# Mutating a minibinder against a DUF523 domain-containing protein

The target is a DUF523 domain-containing protein.

Target sequence: MFLISGCLIGINCKYNGSNNKNREVVELVKKGLAVPFCPEQLGGLPTPRYASEIQQGSGEDVLEGRARVINQIGQDVTENFKRGAEEALKLAKILGTKFAILKSKSPSCGYGKIYDGSFSGVLVNGNGVTAALFLKNGIKVITEKDEIKKSLSFN

Starting binder sequence: NPLSEEERKRRMRERIPELVDRMGPVSLHAMLLHVQVLAGEDEPVTRANLRAKLETLTEEELRVLVAEGEQLV

In silico complex, binder last:
């Protein structure tokens, strides 16, 4: 059993209350093969909420205290993102999770690419806060941009 | 299974709240979010509306939730 971002399955857990429904991912949840979660909600952030971007760094830098997460109106939400990642890791440990499907580009869930903190649509290499914590703890991460069936087959 | 579908569903609808009452916050978050997905709801499932949402689910969906709940406690 593995974790997936609730935004991928039609849960309004991303910043504007919209979601990125993925039919293949929804079927995994319906079959009981995947458990949905939202790290930003676990961290105490509302839905809807202002968009956030990591400032001058990656999710790894946030976890180490070297970077912050700021939302569109200048509020510091760093502790919400860190708490959400830690709570998501607790869930992963309860379930014995070795694999997660996370929302691409998200400041929490992004894997490989994230926004640069300028709120201008610019992508840089890096991981979101939750993705970074999962990787540090040996949990494999893919996004909805990957071939999910092929990724599951290699495991 | 010798029990009727209706009786099996009734037992699962009682079991799920019993499991939910034993959950810590992170387990509760995952369980309620899973109920929301299965019920097809855009609005949050809470402890207060949980039983009502369970009434809308199929036997298979209830079975998925019981199995998850047993793992989460």
């Amino acid at each position: 059993m593995f974790l997936i971002s609730g935004c991928l399955i039609g849960i309004n857990c991303k910043y504007n209350g919209s979601n990125n429904k993925n039919r293949e991912v929804v079927e995994l949840v319906k079959k009981g093969l995947a458990v949905p979660f939202c790290p930003e909600q676990l961290g105490g952030l509302p839905t809807p909420r202002y968009a956030s971007e990591i400032q001058q760094g990656s999710g790894e830098d946030v976890l180490e205290g070297r970077a912050r997460v700021i939302n569109q109106i200048g509020q510091d939400v760093t502790e919400n993102f860190k708490r959400g990642a830690e709570e998501a890791l607790k869930l992963a440990k309860i379930l014995g999770t070795k694999f997660a499907i996370l929302k691409s580009k998200s400041p929490s869930c992004g894997y490989g690419k994230i926004y640069d903190g300028s709120f201008s649509g610019v992508l840089v290499n890096g991981n979101g806060v939750t993705a970074a914590l999962f990787l540090k703890n040996g949990i494999k991460v893919i996004t909805e941009k990957d071939e999910i069936k092929k990724s599951l087959s290699f495991n | 299974n010798p029990l009727s579908e209706e009786e099996r569903k009734r037992r699962m609808r009682e079991r799920i709240p019993e499991l939910v009452d034993r959950m810590g916050p992170v387990s509760l978050h995952a369980m309620l979010l899973h109920v929301q997905v299965l019920a097809g709801e855009d609005e949050p499932v809470t402890r207060a509306n949980l039983r009502a949402k369970l009434e809308t689910l199929t036997e298979e969906e209830l079975r998925v939730l019981v199995a998850e709940g047993e793992q989460l406690v």

All structures and changes in binding described here come from computation, not from measurement.

## Trial 1: L to W at position 33

Problem: The starting binder is the first template, the design a mutation is made on and compared with. What does L to W at position 33 do to it?

Solution: The mutation is predicted to weaken binding greatly. L33, in the binder's second helix, rests against target residues I11, P36 and F37. With tryptophan there, the binder has no reliable placement on the target, which suggests that the double ring is too bulky for this hydrophobic patch. The template keeps L33.

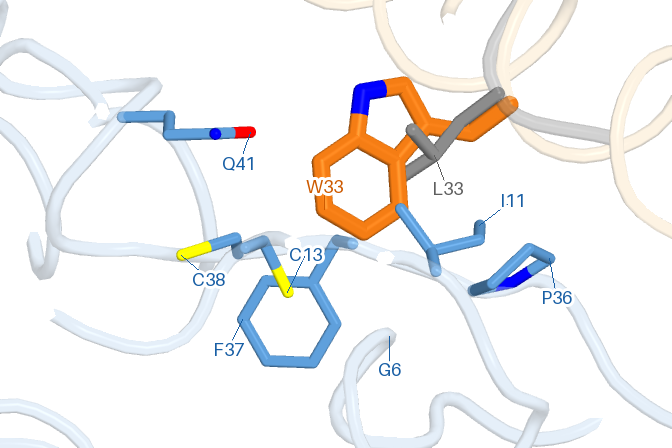
L to W at position 33 near target I11, P36 and F37, with the old side chain in gray, the new one in orange and target residues in blue. Each close-up shows one of several predicted models, with close polar atoms joined by dashes; the discussion ignores those that don't recur across predictions.

## Trial 2: D to L at position 42

Problem: How does the binder respond to D to L at position 42, in one of its loops?

Solution: Predicted binding is far weaker. D42 has no lasting contact with the target, yet the leucine variant cannot be docked with confidence, so the contacts do not explain the loss. Aspartate often stabilizes turns and may help the binder hold its shape. D42 stays.

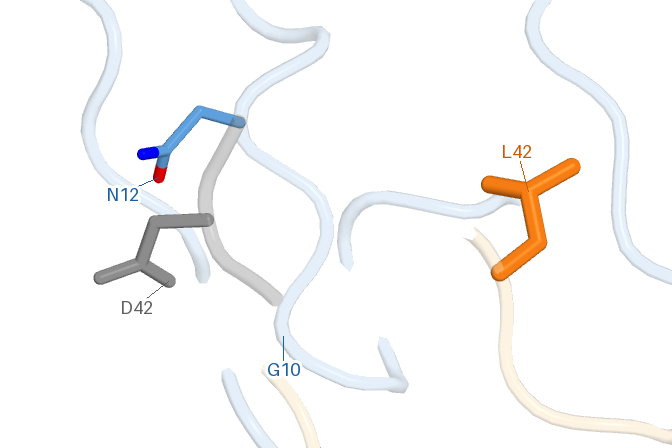
D to L at position 42, with the variant overlaid on the template's pose near target G10 and N12.

## Trial 3: P to N at position 2

Problem: Does P to N at position 2, near the binder's N terminus, make a difference?

Solution: Binding is predicted to stay about the same. Neither residue engages the target consistently from this loop, so trading a rigid ring for a polar amide probably leaves the interface alone. The template is unchanged.

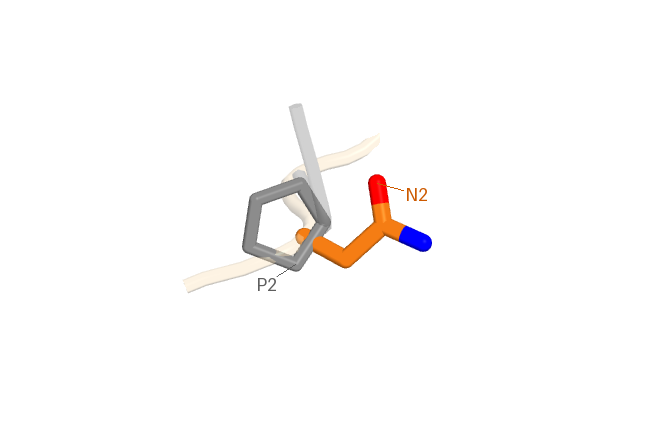
P to N at position 2, with no target residue near enough to be drawn.

## Trial 4: L to I at position 38

Problem: What comes of L to I at position 38, which moves a side-chain branch in the binder's second helix?

Solution: This mutation is predicted to strengthen binding. L38 lies against target K30, whereas I38 only grazes target V29 and K30, so the contacts offer no clear reason for the gain. The I38 variant becomes the template.

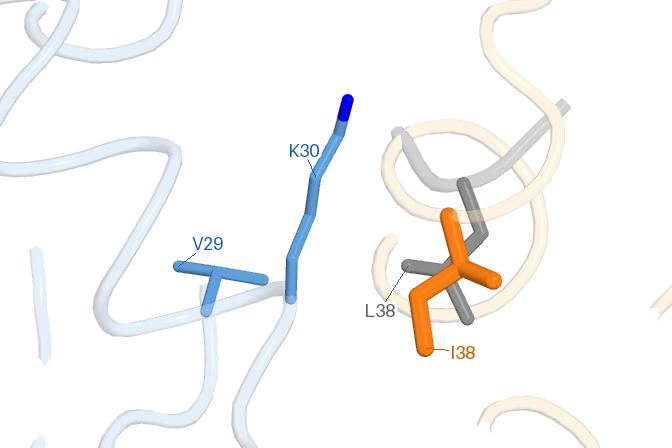
L to I at position 38, beside target V29 and K30.

## Trial 5: Q to V at position 71

Problem: In the binder's fourth helix, what is the effect of Q to V at position 71?

Solution: A large loss of binding is predicted. Q71 touches target M1 and L95 and forms a hydrogen bond to the L95 backbone, while the valine variant finds no dependable bound position. Valine is short and branches at its beta carbon, so it may both lack the reach and sit poorly in the helix. The mutation is dropped.

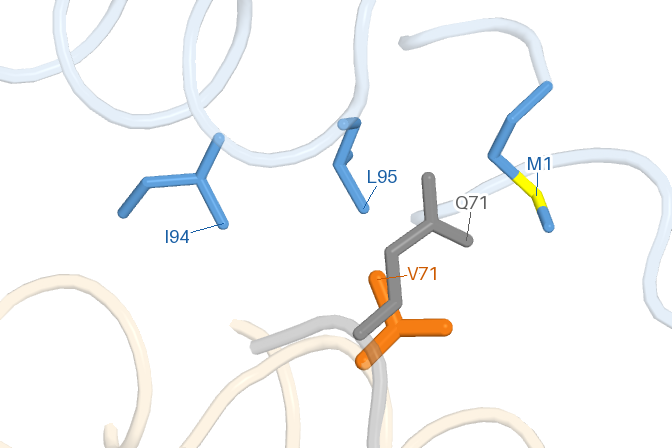
Q to V at position 71, with target M1, I94 and L95.

## Trial 6: L to F at position 33

Problem: How does a single aromatic ring fare, with L to F at position 33?

Solution: Phenylalanine is predicted to weaken binding sharply. The fit of binder L33 against target I11, P36 and F37 gives way to an uncertain complex. As with tryptophan, being hydrophobic is apparently not enough if the shape differs. L33 remains.

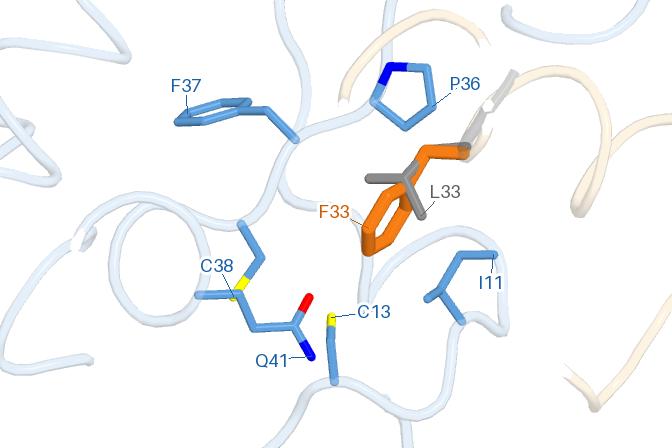
L to F at position 33, among target I11, P36, F37 and C38.

## Trial 7: Q to K at position 71

Problem: What happens when Q to K at position 71 gives the binder a positive charge there?

Solution: Modelled binding becomes stronger. K71 keeps the contact with target M1 but gives up glutamine's packing and hydrogen bond with target L95. That bond therefore looks dispensable, and a long, flexible side chain may matter more, though the contacts do not show why lysine beats glutamine. K71 joins I38 in the template.

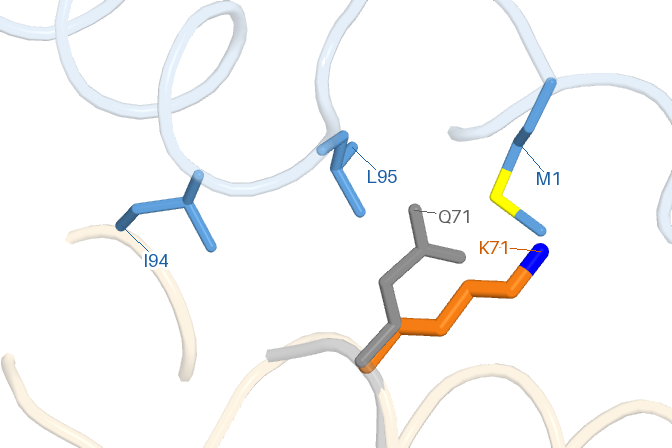
Q to K at position 71, near target M1, I94 and L95.

## Trial 8: S to W at position 27

Problem: What follows from S to W at position 27, in the binder's second helix?

Solution: Binding is expected to weaken severely. The small S27 just brushes target I94, and with tryptophan no convincing complex emerges. A plausible reading is that the target helix passes too close to leave room for a large ring. The template retains S27.

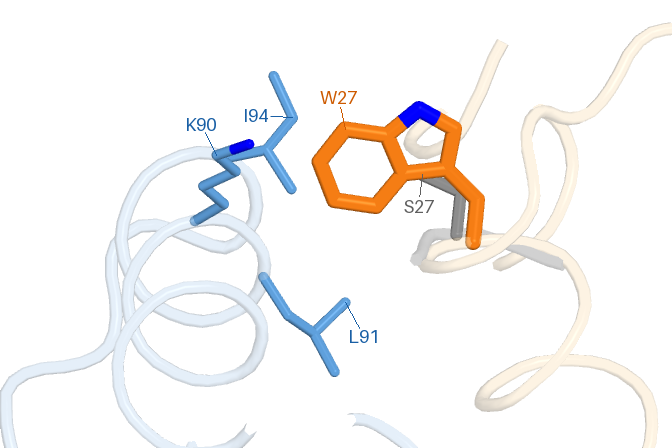
S to W at position 27, facing target K90, L91 and I94.

## Trial 9: Q to S at position 36

Problem: Q to S at position 36 shortens a polar side chain in the same binder helix. Does that matter?

Solution: It is predicted to weaken binding considerably. Q36 leans on target I11, which S36 hardly reaches. Although glutamine is polar, its methylene groups can cover a hydrophobic neighbor, and losing that cover is a likely cause. Q36 is kept.

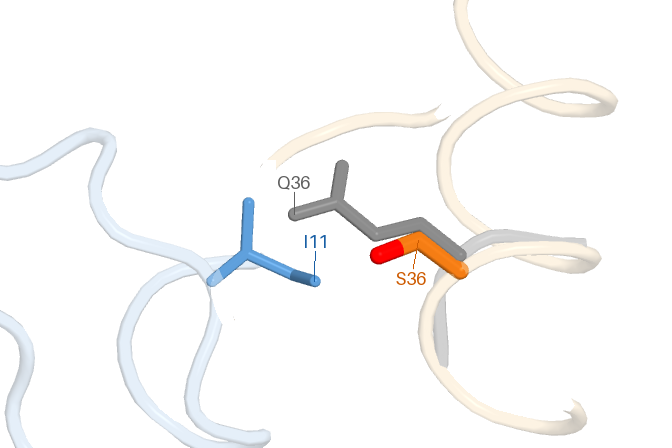
Q to S at position 36, next to target I11.

## Trial 10: L to V at position 33

Problem: What does a smaller hydrophobic residue do, with L to V at position 33?

Solution: The prediction is for much weaker binding. Where L33 meets target I11, P36 and F37, valine leaves the binder's placement in doubt. Since larger and smaller replacements both do badly, the site seems to need leucine's particular length and shape. The template holds on to L33.

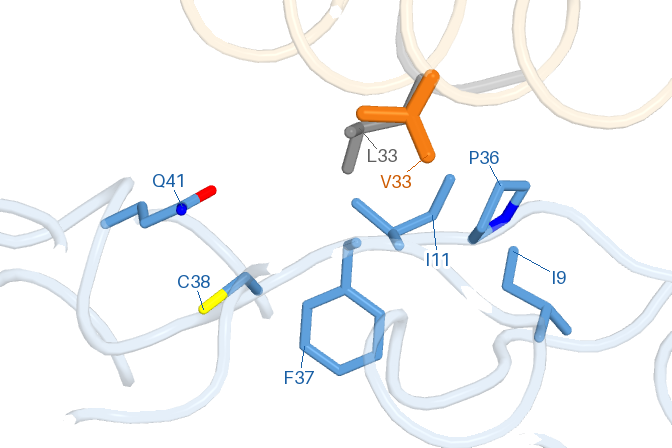
L to V at position 33, with target I9, I11, P36 and F37.

## Trial 11: L to N at position 72

Problem: Near the binder's C terminus, how does L to N at position 72 play out?

Solution: Asparagine is predicted to weaken binding by a wide margin. L72 sits against target L95, but N72 only skims target L91, I94 and L95. Elsewhere, binder H34 loses its packing against target V29. A polar amide is probably a poor partner for this hydrophobic helix face, and L72 stays.

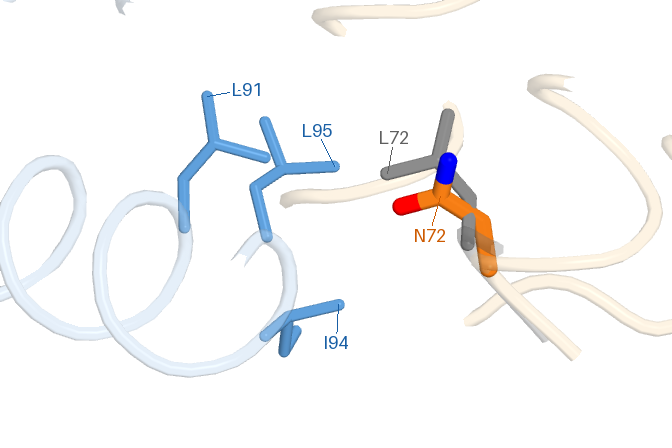
L to N at position 72, opposite target L91, I94 and L95.

## Trial 12: E to V at position 68

Problem: E to V at position 68 removes a charge from the binder's fourth helix. What is the result?

Solution: The change is predicted to strengthen binding. E68 contacts target V35, whereas V68 settles against target M1, and binder H34 picks up a contact with V35. Both target residues are nonpolar, so valine may suit these surroundings better than a carboxylate, which is costly to shield from water. The template now carries I38, V68 and K71.

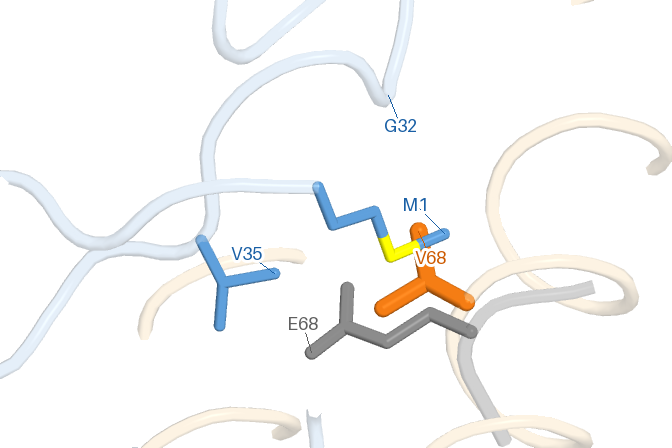
E to V at position 68, near target M1, G32 and V35.

## Trial 13: K to A at position 71

Problem: What if K to A at position 71 trims that binder side chain to a methyl group?

Solution: Computed binding weakens. A71 still touches target M1, as K71 does, so no lost partner accounts for the result. Lysine's length or charge may add something that alanine cannot. K71 stays in the template.

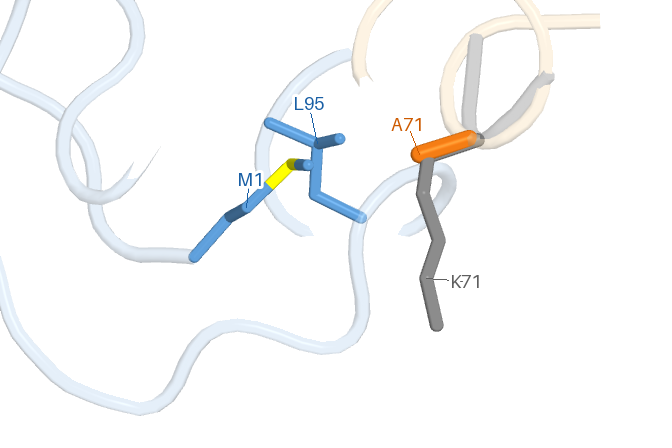
K to A at position 71, beside target M1 and L95.

## Trial 14: I to Q at position 38

Problem: How does a polar residue compare, with I to Q at position 38?

Solution: Predicted binding is essentially unchanged. In the current template I38 lies against target K30. Q38 keeps that contact and adds a hydrogen bond to the K30 backbone, while binder H34 loses its contact with target V35. These changes may offset each other, or the new bond may simply replace one to water. The template keeps I38.

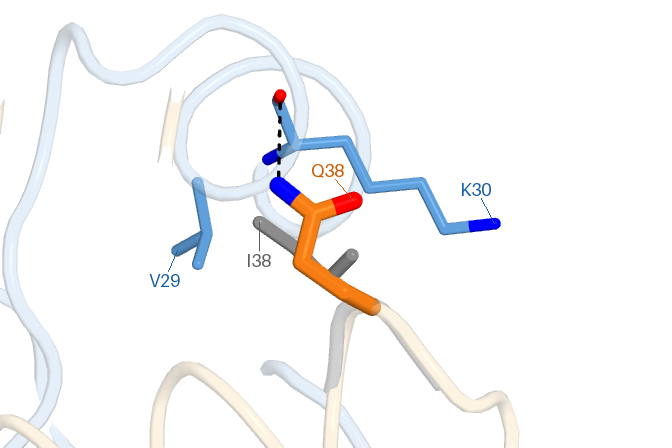
I to Q at position 38, with target V29 and K30.

## Trial 15: V to A at position 37

Problem: What is the effect of V to A at position 37, in the binder's second helix?

Solution: Little change in binding is predicted. V37 nestles against target I9, I11 and V29, while A37 makes only glancing contact with these and target K30. The thinner packing carries no clear cost, which suggests that a residue can touch several partners without contributing much. V37 remains in the template.

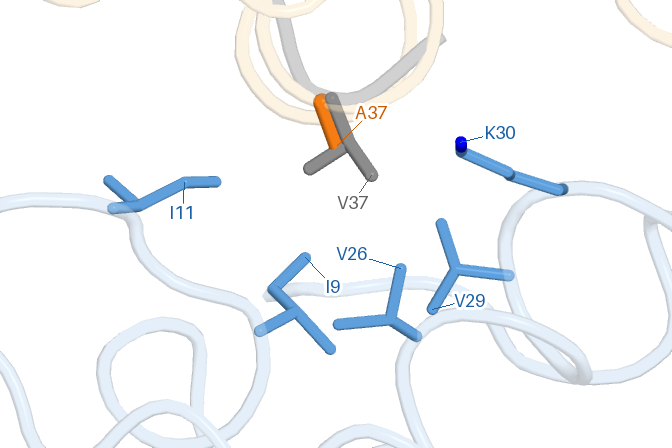
V to A at position 37, among target I9, I11, V29 and K30.

## Trial 16: V to L at position 26

Problem: V to L at position 26 adds one carbon to a side chain in the same helix. How does binding respond?

Solution: Leucine is predicted to weaken binding a great deal. Binder V26 fits against target L42, E87 and L91. L26 keeps L42 and E87 but trades L91 for target K90 and I94. The longer side chain appears unable to occupy valine's niche, and its new contacts do not seem to compensate. The mutation is not kept.

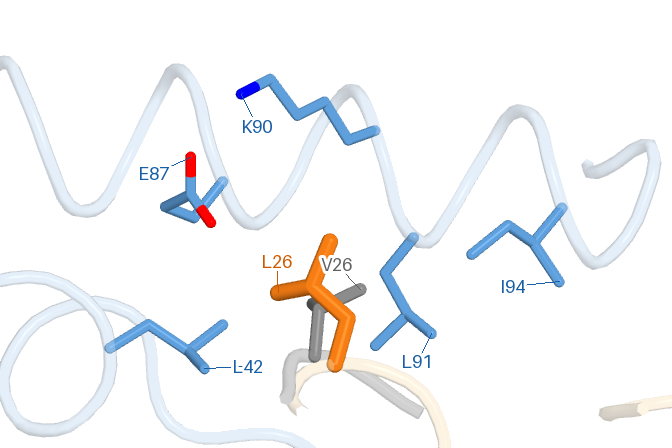
V to L at position 26, with target L42, E87, K90, L91 and I94.

## Trial 17: H to M at position 29

Problem: What happens when H to M at position 29 swaps a ring in the binder's second helix for a flexible chain?

Solution: Weaker binding is predicted. H29 contacts target F37, C38 and L42 and forms a hydrogen bond to the C38 backbone. M29 touches only target Q41 and L42, and binder V26 loses its contact with target E87. Histidine probably helps by combining a flat packing surface with a hydrogen-bonding nitrogen, though this trial cannot separate the two. H29 stays.

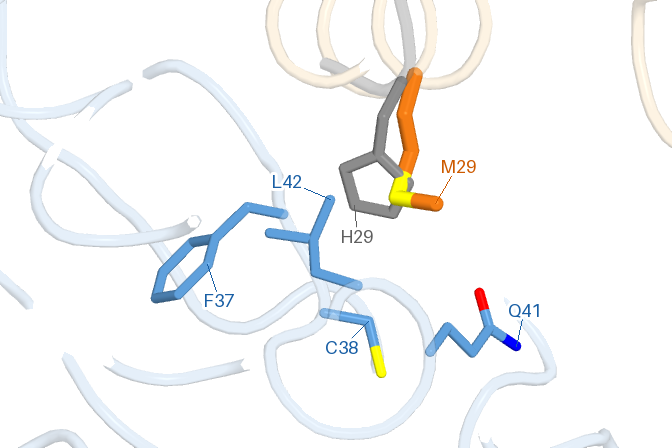
H to M at position 29, near target F37, C38, Q41 and L42.

## The final design

The best design of the series carries L to I at position 38, E to V at position 68 and Q to K at position 71. It is predicted to bind far more strongly than the starting binder, and its interface is modelled with confidence.

Final binder sequence: NPLSEEERKRRMRERIPELVDRMGPVSLHAMLLHVQVIAGEDEPVTRANLRAKLETLTEEELRVLVAVGEKLV

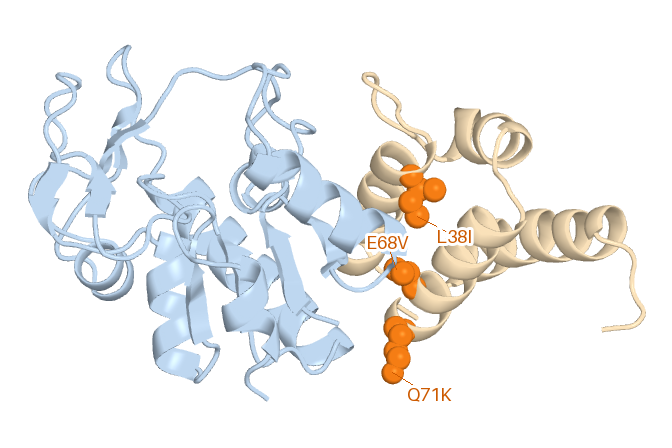
The whole final complex, with the target in pale blue, the binder in pale orange and the side chains that differ from the start as orange spheres.

## What this target wants from a binder

The predictions favor a closely fitted, largely hydrophobic interface carried by two binder helices. In the second helix they favor a compact valine at position 26 against target L42 and L91, histidine at 29 bonded to the target C38 backbone, and leucine at 33 against target I11, P36 and F37. Position 36 does better with glutamine's reach toward target I11 than with serine. Binder H34 also bonds to the target V29 backbone, though its importance is untested. Position 37 accepts valine or alanine, and position 38 does about as well with glutamine as with isoleucine.

In the fourth helix, the predictions favor a nonpolar valine at position 68 and a long lysine at 71, both against target M1, along with a hydrophobic leucine at 72 against target L95.

They argue against extra bulk at binder positions 26, 27 and 33, shorter side chains at 33, 36 and 71, methionine at 29 and a polar asparagine at 72. They also favor aspartate over leucine at binder position 42, a reminder that a residue can matter without any steady contact with the target.